The target is the ferrous iron transporter FeoA-like domain-containing protein.

Target sequence: MIKTLDNLKQGENGVISAFKGKGEVRKHLMEMGLVRGSDIKVERVAPLGDPIEVKIKGYSLSLRKEDAKKIEIEIA

Starting nanobody, numbered sequentially along the chain: EVQLVESGGGLVQPGRSLTLSCAASGFNINPKFMGWYRQAPGKQRELVAAILDYLIMYADSVKGRFTISRDNAKNSIYLQMNSLRPEDTALYYCAAHLSGIGRWYWGQGTQVTVSS

The two are predicted to dock like this:
Amino acid sequence: MIKTLDNLKQGENGVISAFKGKGEVRKHLMEMGLVRGSDIKVERVAPLGDPIEVKIKGYSLSLRKEDAKKIEIEIA
Amino acid sequence: EVQLVESGGGLVQPGRSLTLSCAASGFNINPKFMGWYRQAPGKQRELVAAILDYLIMYADSVKGRFTISRDNAKNSIYLQMNSLRPEDTALYYCAAHLSGIGRWYWGQGTQVTVSS
Repeated sequence: MIKTLDNLKQGENGVISAFKGKGEVRKHLMEMGLVRGSDIKVERVAPLGDPIEVKIKGYSLSLRKEDAKKIEIEIA
Repeated sequence: EVQLVESGGGLVQPGRSLTLSCAASGFNINPKFMGWYRQAPGKQRELVAAILDYLIMYADSVKGRFTISRDNAKNSIYLQMNSLRPEDTALYYCAAHLSGIGRWYWGQGTQVTVSS
């Protein structure tokens, strides 16, 4: 099952399967290690749904919802 | 000329706090990738915290204790380090990645030593 990262609930996890966006934000996310095949877990979603805090490869990353919409996650 | 100058390091006791500063010149830091890295003797340099636009990242080992921030008016980033531990002892570097030209820039580093 495939969802965008902004549609995952706190505590859900999965594997990054694709990026829908283009440009500098996509490049920087990939430089930070958000690549296909990486395990990712949603740790916290702020009360307004933005930002979204995730854990990946021993790091915690805080994303805007608009950036999270561009990241596809495969759910087991 | 691109230059990154760190300051704020020192010797402190476990449990205490320090604030590191990195002043950048030769480019505008927003919205560039800016980060704090550290290297302990005999270990590889590791990313501690980074900021890019609104995207903020922390190593698990420092999350909840360290806070990165950016002041665009002063063209500087900061690392607030709370609840310091002996394992935080390292040379701390400010780094920038200017993706438009594909280059990394590094400061000289500032030493943080946490010891009784």

All structures and changes in binding described here are predicted, not measured.

## Variant 1: L52I/Y58F

Introducing L52I/Y58F into CDR2 decreases the binder's predicted affinity. In the starting design, which remains the template, L52 rests against H28 in a target helix, and Y58 forms a main-chain hydrogen bond with target strand residue S60. The variant cannot be placed reliably, so contacts do not show whether the altered branching or the missing hydroxyl is responsible.

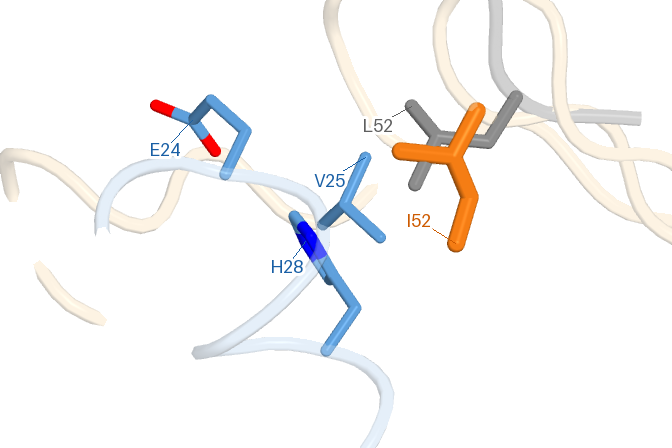
L52I is shown near target E24, V25 and H28, with the old side chain gray, the new one orange and target residues blue. The close-ups each come from a single predicted structure, whose polar contacts are dashed; a bond that most other predictions lack is treated as absent in the text.

## Variant 2: I56L

Bearing I56L in CDR2, the binder is predicted to bind with about the same strength. Either residue pairs its backbone with that of target S62, an interaction that plausibly depends little on side-chain branching. Binder D60 adds a hydrogen bond to target S60, but the mutation is not kept.

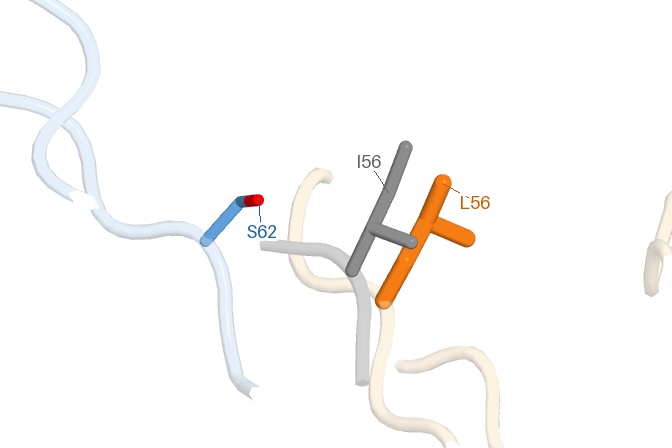
I56L is shown beside target S62.

## Variant 3: L52N/M57Y

Modelling L52N/M57Y gives severely impaired binding, and the template stands. In the template's CDR2, L52 meets target H28 while M57 lies among target M32, Y59 and L61. Polar asparagine and bulky tyrosine may suit this largely nonpolar surface poorly, but the variant yields no trustworthy complex in which to check.

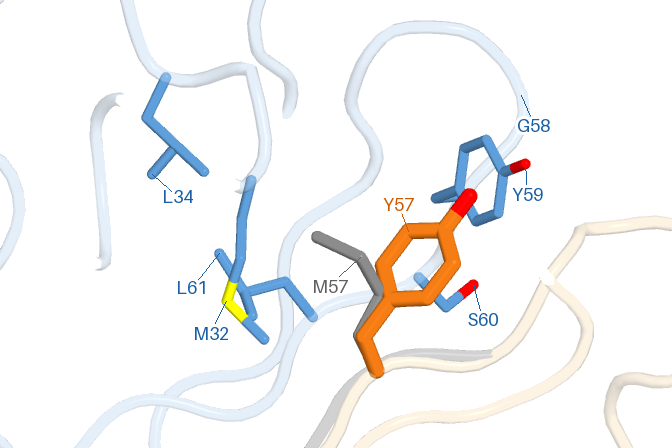
M57Y is overlaid on the template's pose, with target M32, L34, G58, Y59, S60 and L61.

## Variant 4: F33H

Introducing F33H into CDR1 lowers predicted affinity, so F33 stays. The phenylalanine contacts target M32, and a more polar ring may be a poorer partner for methionine. The variant's placement is too uncertain to confirm this.

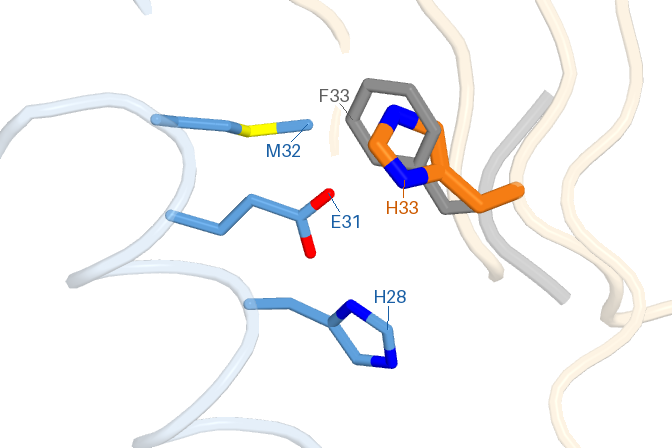
F33H is shown with target H28, E31 and M32.

## Variant 5: A59L

With A59L at the end of CDR2, the binder is expected to bind more strongly. Both residues touch target Y59, but leucine offers the ring more nonpolar surface. Next door, binder D60 gains contact with that tyrosine and hydrogen bonds to target S60, including its backbone, suggesting that the whole segment sits more snugly. This variant becomes the template.

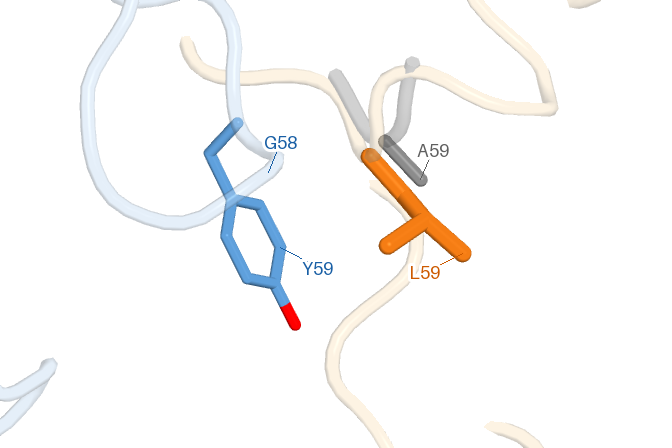
A59L is shown beside target G58 and Y59.

## Variant 6: Y58D/S99I

The prediction for Y58D/S99I is essentially unaltered binding. Binder D58 keeps the main-chain bond to target S60. In CDR3, position 99 trades a hydrogen bond to target E24 for packing against target E31, while binder L52 and D53 add contacts along the target helix. Gains and losses may cancel, and neither mutation is kept.

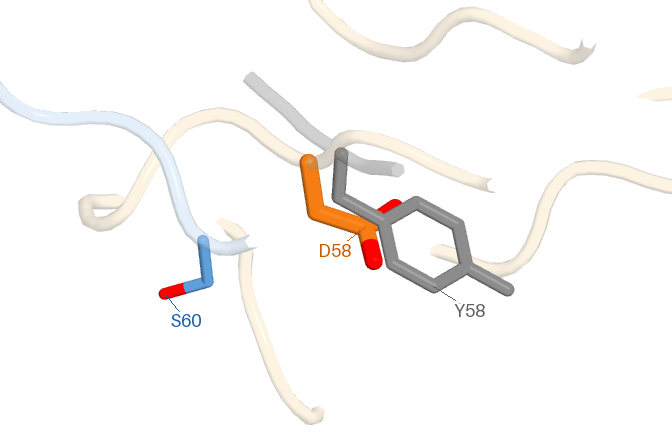
Y58D is shown beside target S60.

## Variant 7: F33L/L55I/M57K

Introducing F33L/L55I/M57K increases predicted affinity, and all three enter the template. Where F33 leaned on target H28 and M32, L33 only grazes target E31 and M32. Position 55 keeps target L63 and exchanges target L61 for helix residues H28, L29 and M32.

Binder K57 retains methionine's contacts with target Y59 and L61 and hydrogen-bonds to the backbone of target M32. Lysine plausibly fits because its hydrocarbon stem can pack while its amine reaches a carbonyl, though no mutation can be credited alone.

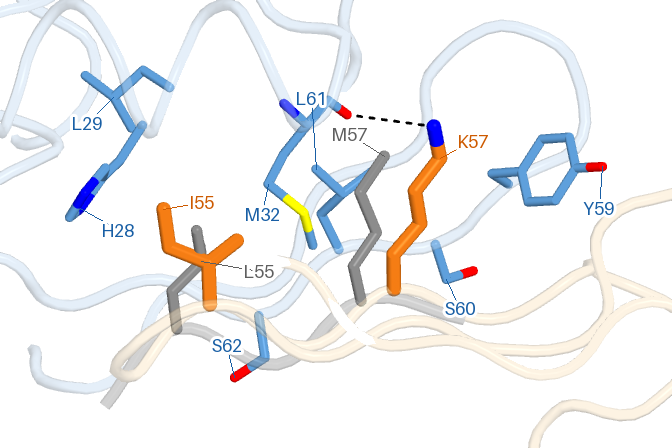
M57K and L55I are shown with target H28, L29, M32, Y59, S60, L61 and S62.

## Variant 8: L33I/I56F

Carrying L33I/I56F, the binder has roughly unchanged predicted strength. Binder I33 makes fuller contact with target E31 and M32, and F56 preserves the backbone pairing with target S62. The extra packing brings no evident benefit, and the template stands.

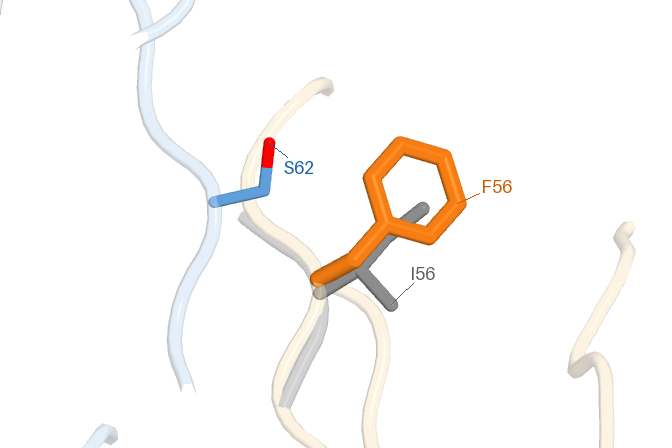
I56F is shown beside target S62.

## Variant 9: L59A

Modelling the reversion L59A gives impaired binding. Alanine still touches target Y59, but binder L47 loses its backbone hydrogen bond to that residue. Binder D60 also loses contact with the tyrosine and its bond to the backbone of target S60. Leucine appears to support these framework neighbours, and it is retained.

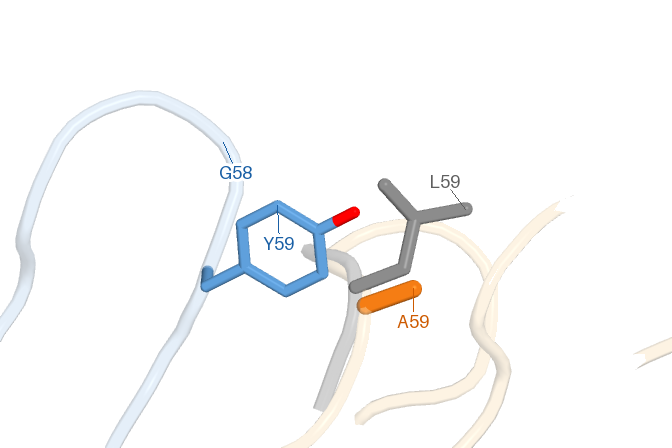
L59A is shown beside target G58 and Y59.

## Variant 10: I55L/K57V

Introducing I55L/K57V into CDR2 reduces predicted affinity. Binder L55 holds target L63 but lets go of target H28, L29 and M32. Binder V57 sits against target M32, Y59 and L61, yet its side chain cannot donate lysine's hydrogen bond. Either loss could loosen the hold on the helix, and both mutations are dropped.

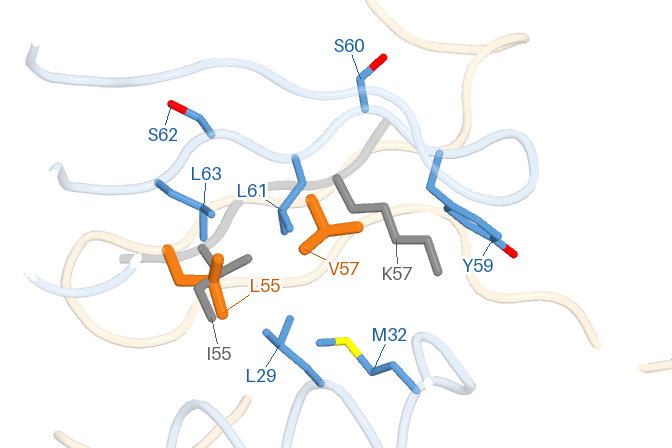
K57V and I55L are shown with target L29, M32, Y59, S60, L61, S62 and L63.

## Variant 11: I51R/Y58R/L59I

Bearing I51R/Y58R/L59I in CDR2, the binder is predicted to bind less strongly, so the template stands. Position 51 still only brushes target M32, and R58 adds a salt bridge to target E53. However, I59 scarcely reaches target Y59, and binder L47 and D60 lose the same contacts as with L59A. This suggests that leucine's shape matters, although the arginines may also contribute.

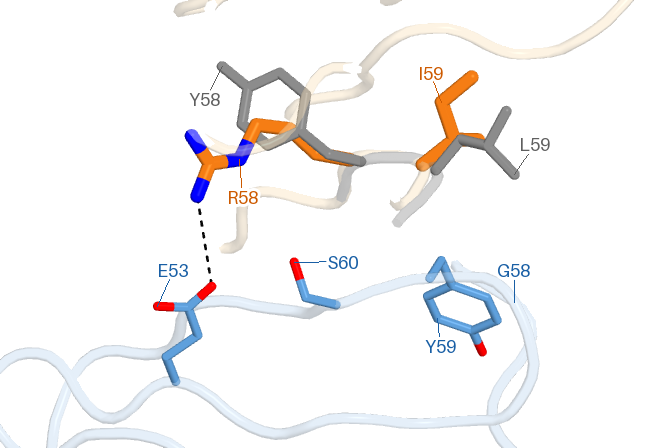
Y58R and L59I are shown with target E53, G58, Y59 and S60.

## Variant 12: L52P/I56L/Y58A

The computed result for L52P/I56L/Y58A is greatly impaired binding, and none is kept. The template uses L52 against target H28 and M32, and the backbones of I56 and Y58 against target S62 and S60. Proline could distort CDR2 and upset this pairing, but no dependable arrangement emerges to test the idea.

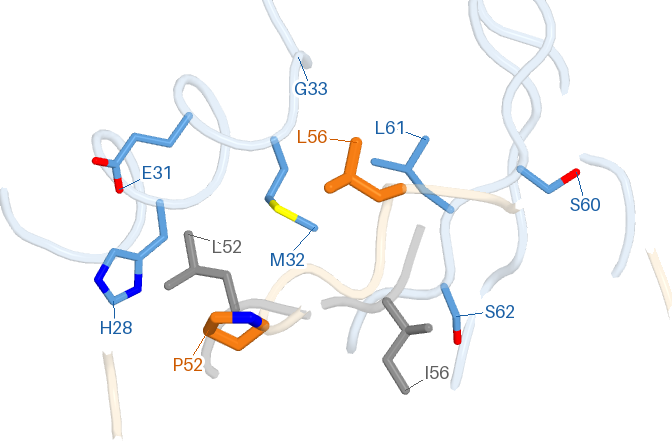
I56L and L52P are overlaid on the template's pose, with target H28, E31, M32, G33, S60, L61 and S62.

## Variant 13: L52I/Y54N

Introducing L52I/Y54N leaves predicted affinity about the same, and the template is unchanged. Binder I52 preserves the contacts with target H28 and M32, and N54, like tyrosine, lies against target R64. Tolerance of L52I here casts some suspicion on Y58F in variant 1, though the templates differ.

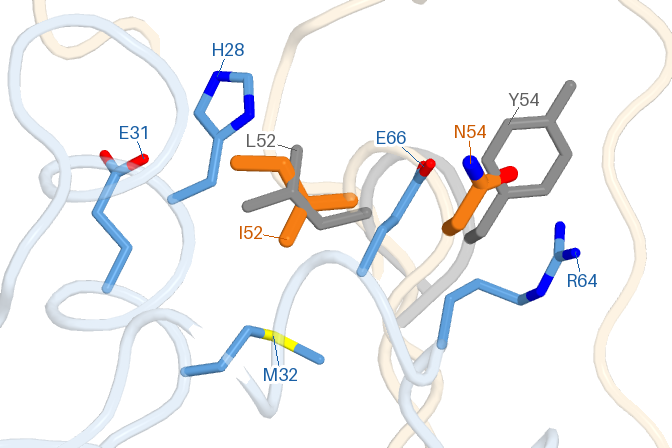
L52I and Y54N are shown with target H28, E31, M32, R64 and E66.

## Variant 14: K57G/Y58F

With K57G/Y58F, the binder is expected to bind far less strongly. Glycine gives up the hydrogen bond to target M32 and the close fit against target Y59 and L61, while F58 stays paired with target S60. The binder shifts, and its L52 and I55 lose target M32. Removing lysine is a likely cause, but is not separated from Y58F. Both are discarded.

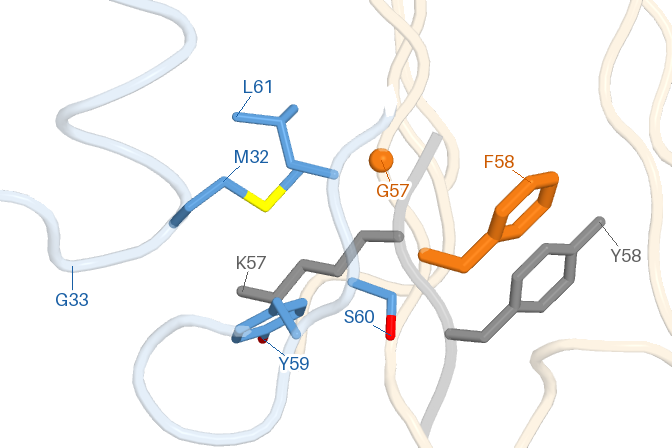
K57G and Y58F are shown with target M32, G33, Y59, S60 and L61.

## Variant 15: I56L/G100E

Modelling I56L/G100E gives improved binding, and the pair joins the template. Binder L56 keeps the backbone bond to target S62 and now also nestles against it. Position 100 in CDR3 makes no persistent target contact as either residue. Since I56L alone was neutral in the starting design, the gain may involve E100 or the changed surroundings; the contacts do not settle it.

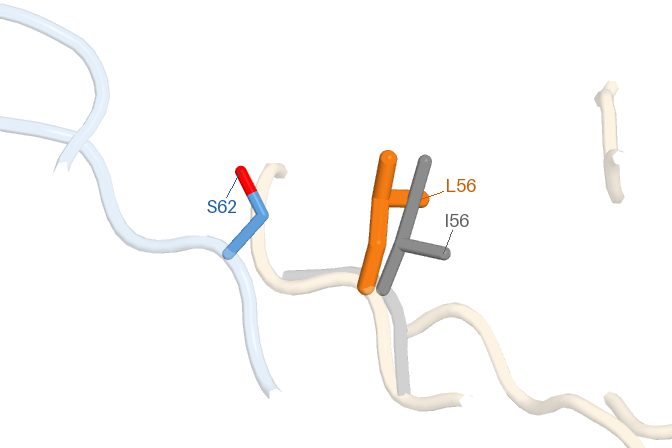
I56L is shown next to target S62.

## Variant 16: Y58N/S99T

Introducing Y58N/S99T sharply decreases predicted affinity, and neither is kept. Binder N58 maintains the main-chain bond to target S60. Position 99 swaps its hydrogen bond to target K27 for one to target H28 and touches target E24, while binder L56 loses its packing against target S62. These modest changes do not readily explain so large a drop.

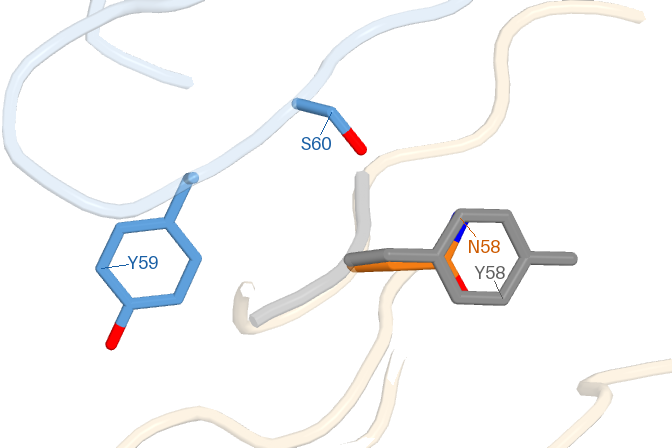
Y58N is shown beside target Y59 and S60.

## Variant 17: I55S/K57V

Bearing I55S/K57V, the binder is predicted to bind much more weakly. Binder S55 leaves target L29 and M32, hydrogen-bonding instead to target D67 and the backbone of target R64. Valine again lacks lysine's bond, and the binder moves, pulling its L52 off target H28 and E31. The new polar contacts apparently cannot replace the grip on that helix, so the template stands.

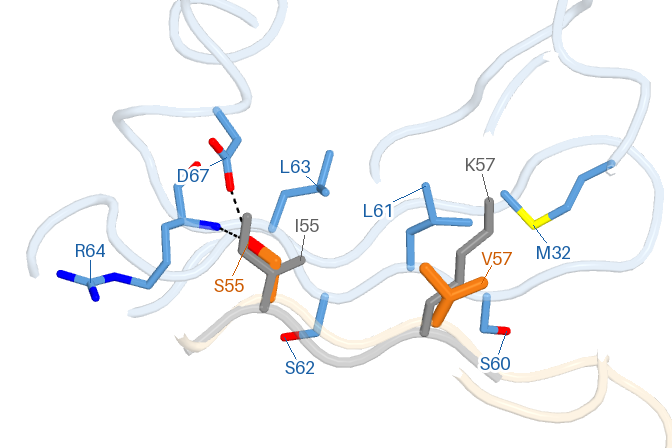
I55S and K57V are shown with the old binder overlaid on the new pose, near target M32, S60, L61, S62, L63, R64 and D67.

## Variant 18: K32R/L98F/W104T

The prediction for K32R/L98F/W104T is essentially unaltered binding. None of these CDR1 and CDR3 positions steadily engages the target before or after. Contacts elsewhere rearrange, with binder S99 replacing H97 as the hydrogen-bond partner of target E31, but the changes seem to balance. The mutations are not adopted.

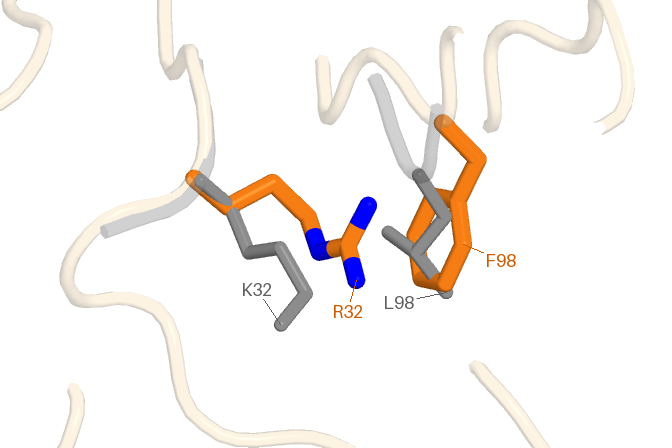
K32R and L98F are shown, with no target residue near enough to draw.

## Variant 19: L33S/K57V/Y58L

Introducing L33S/K57V/Y58L greatly lowers predicted affinity, and the template is retained. Binder S33 gains a hydrogen bond to target H28, and L58 stays paired with target S60. Target M32, however, loses its bond from position 57 and its contacts with binder A50 and I55. A weaker hold there fits the other K57V variants, although none isolates that mutation.

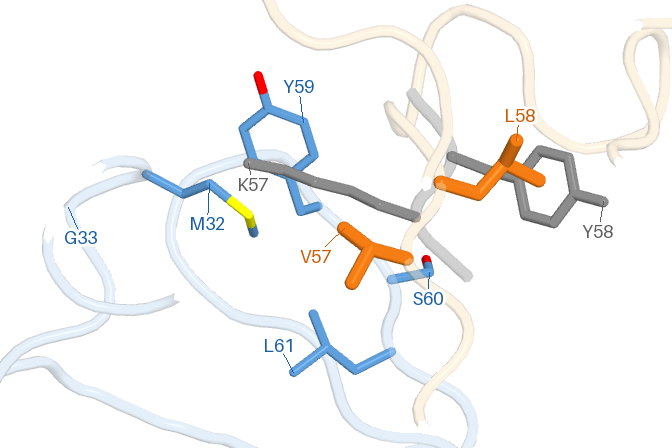
K57V and Y58L are shown with target M32, G33, Y59, S60 and L61.

## The resulting design

The best design is variant 15, which carries F33L/L55I/I56L/M57K/A59L/G100E and is predicted to bind far better than the start, with a confidently modelled interface.

Final sequence: EVQLVESGGGLVQPGRSLTLSCAASGFNINPKLMGWYRQAPGKQRELVAAILDYILKYLDSVKGRFTISRDNAKNSIYLQMNSLRPEDTALYYCAAHLSEIGRWYWGQGTQVTVSS

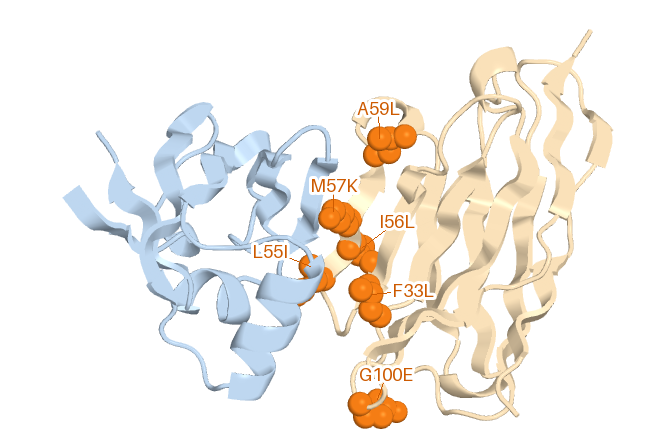
The whole final complex is shown with the target pale blue, the binder pale orange and side chains that differ from the start as orange spheres.

## What the predictions favor

The predictions favor a binder whose CDR2 and adjoining framework run along the target's strand, with the backbones of positions 56, 58 and 60 bonded to target S62, S60 and G58. Binder D60 and K63 add salt bridges to target K55 and E53, while H97 and S99 in CDR3 hydrogen-bond to target E31 and K27.

The clearest side-chain preference is leucine at binder position 59, against target Y59, supported by single mutations in both directions. Combined mutations point to isoleucine at binder position 55, spanning target L29, M32 and L63, and lysine at 57, joining nonpolar contact to a bond with the backbone of target M32. Binder positions 33 and 52 appear to suit leucine or isoleucine, and 56 accepts several hydrophobic residues.

Designs fare worse in the predictions when the binder has histidine or serine at 33, asparagine or proline at 52, serine at 55, valine, glycine or tyrosine at 57, or alanine or isoleucine at 59, though most of these come with other mutations. Binder Y58 is safest left alone: its backbone bond can survive substitution, yet no variant replacing it improves predicted binding.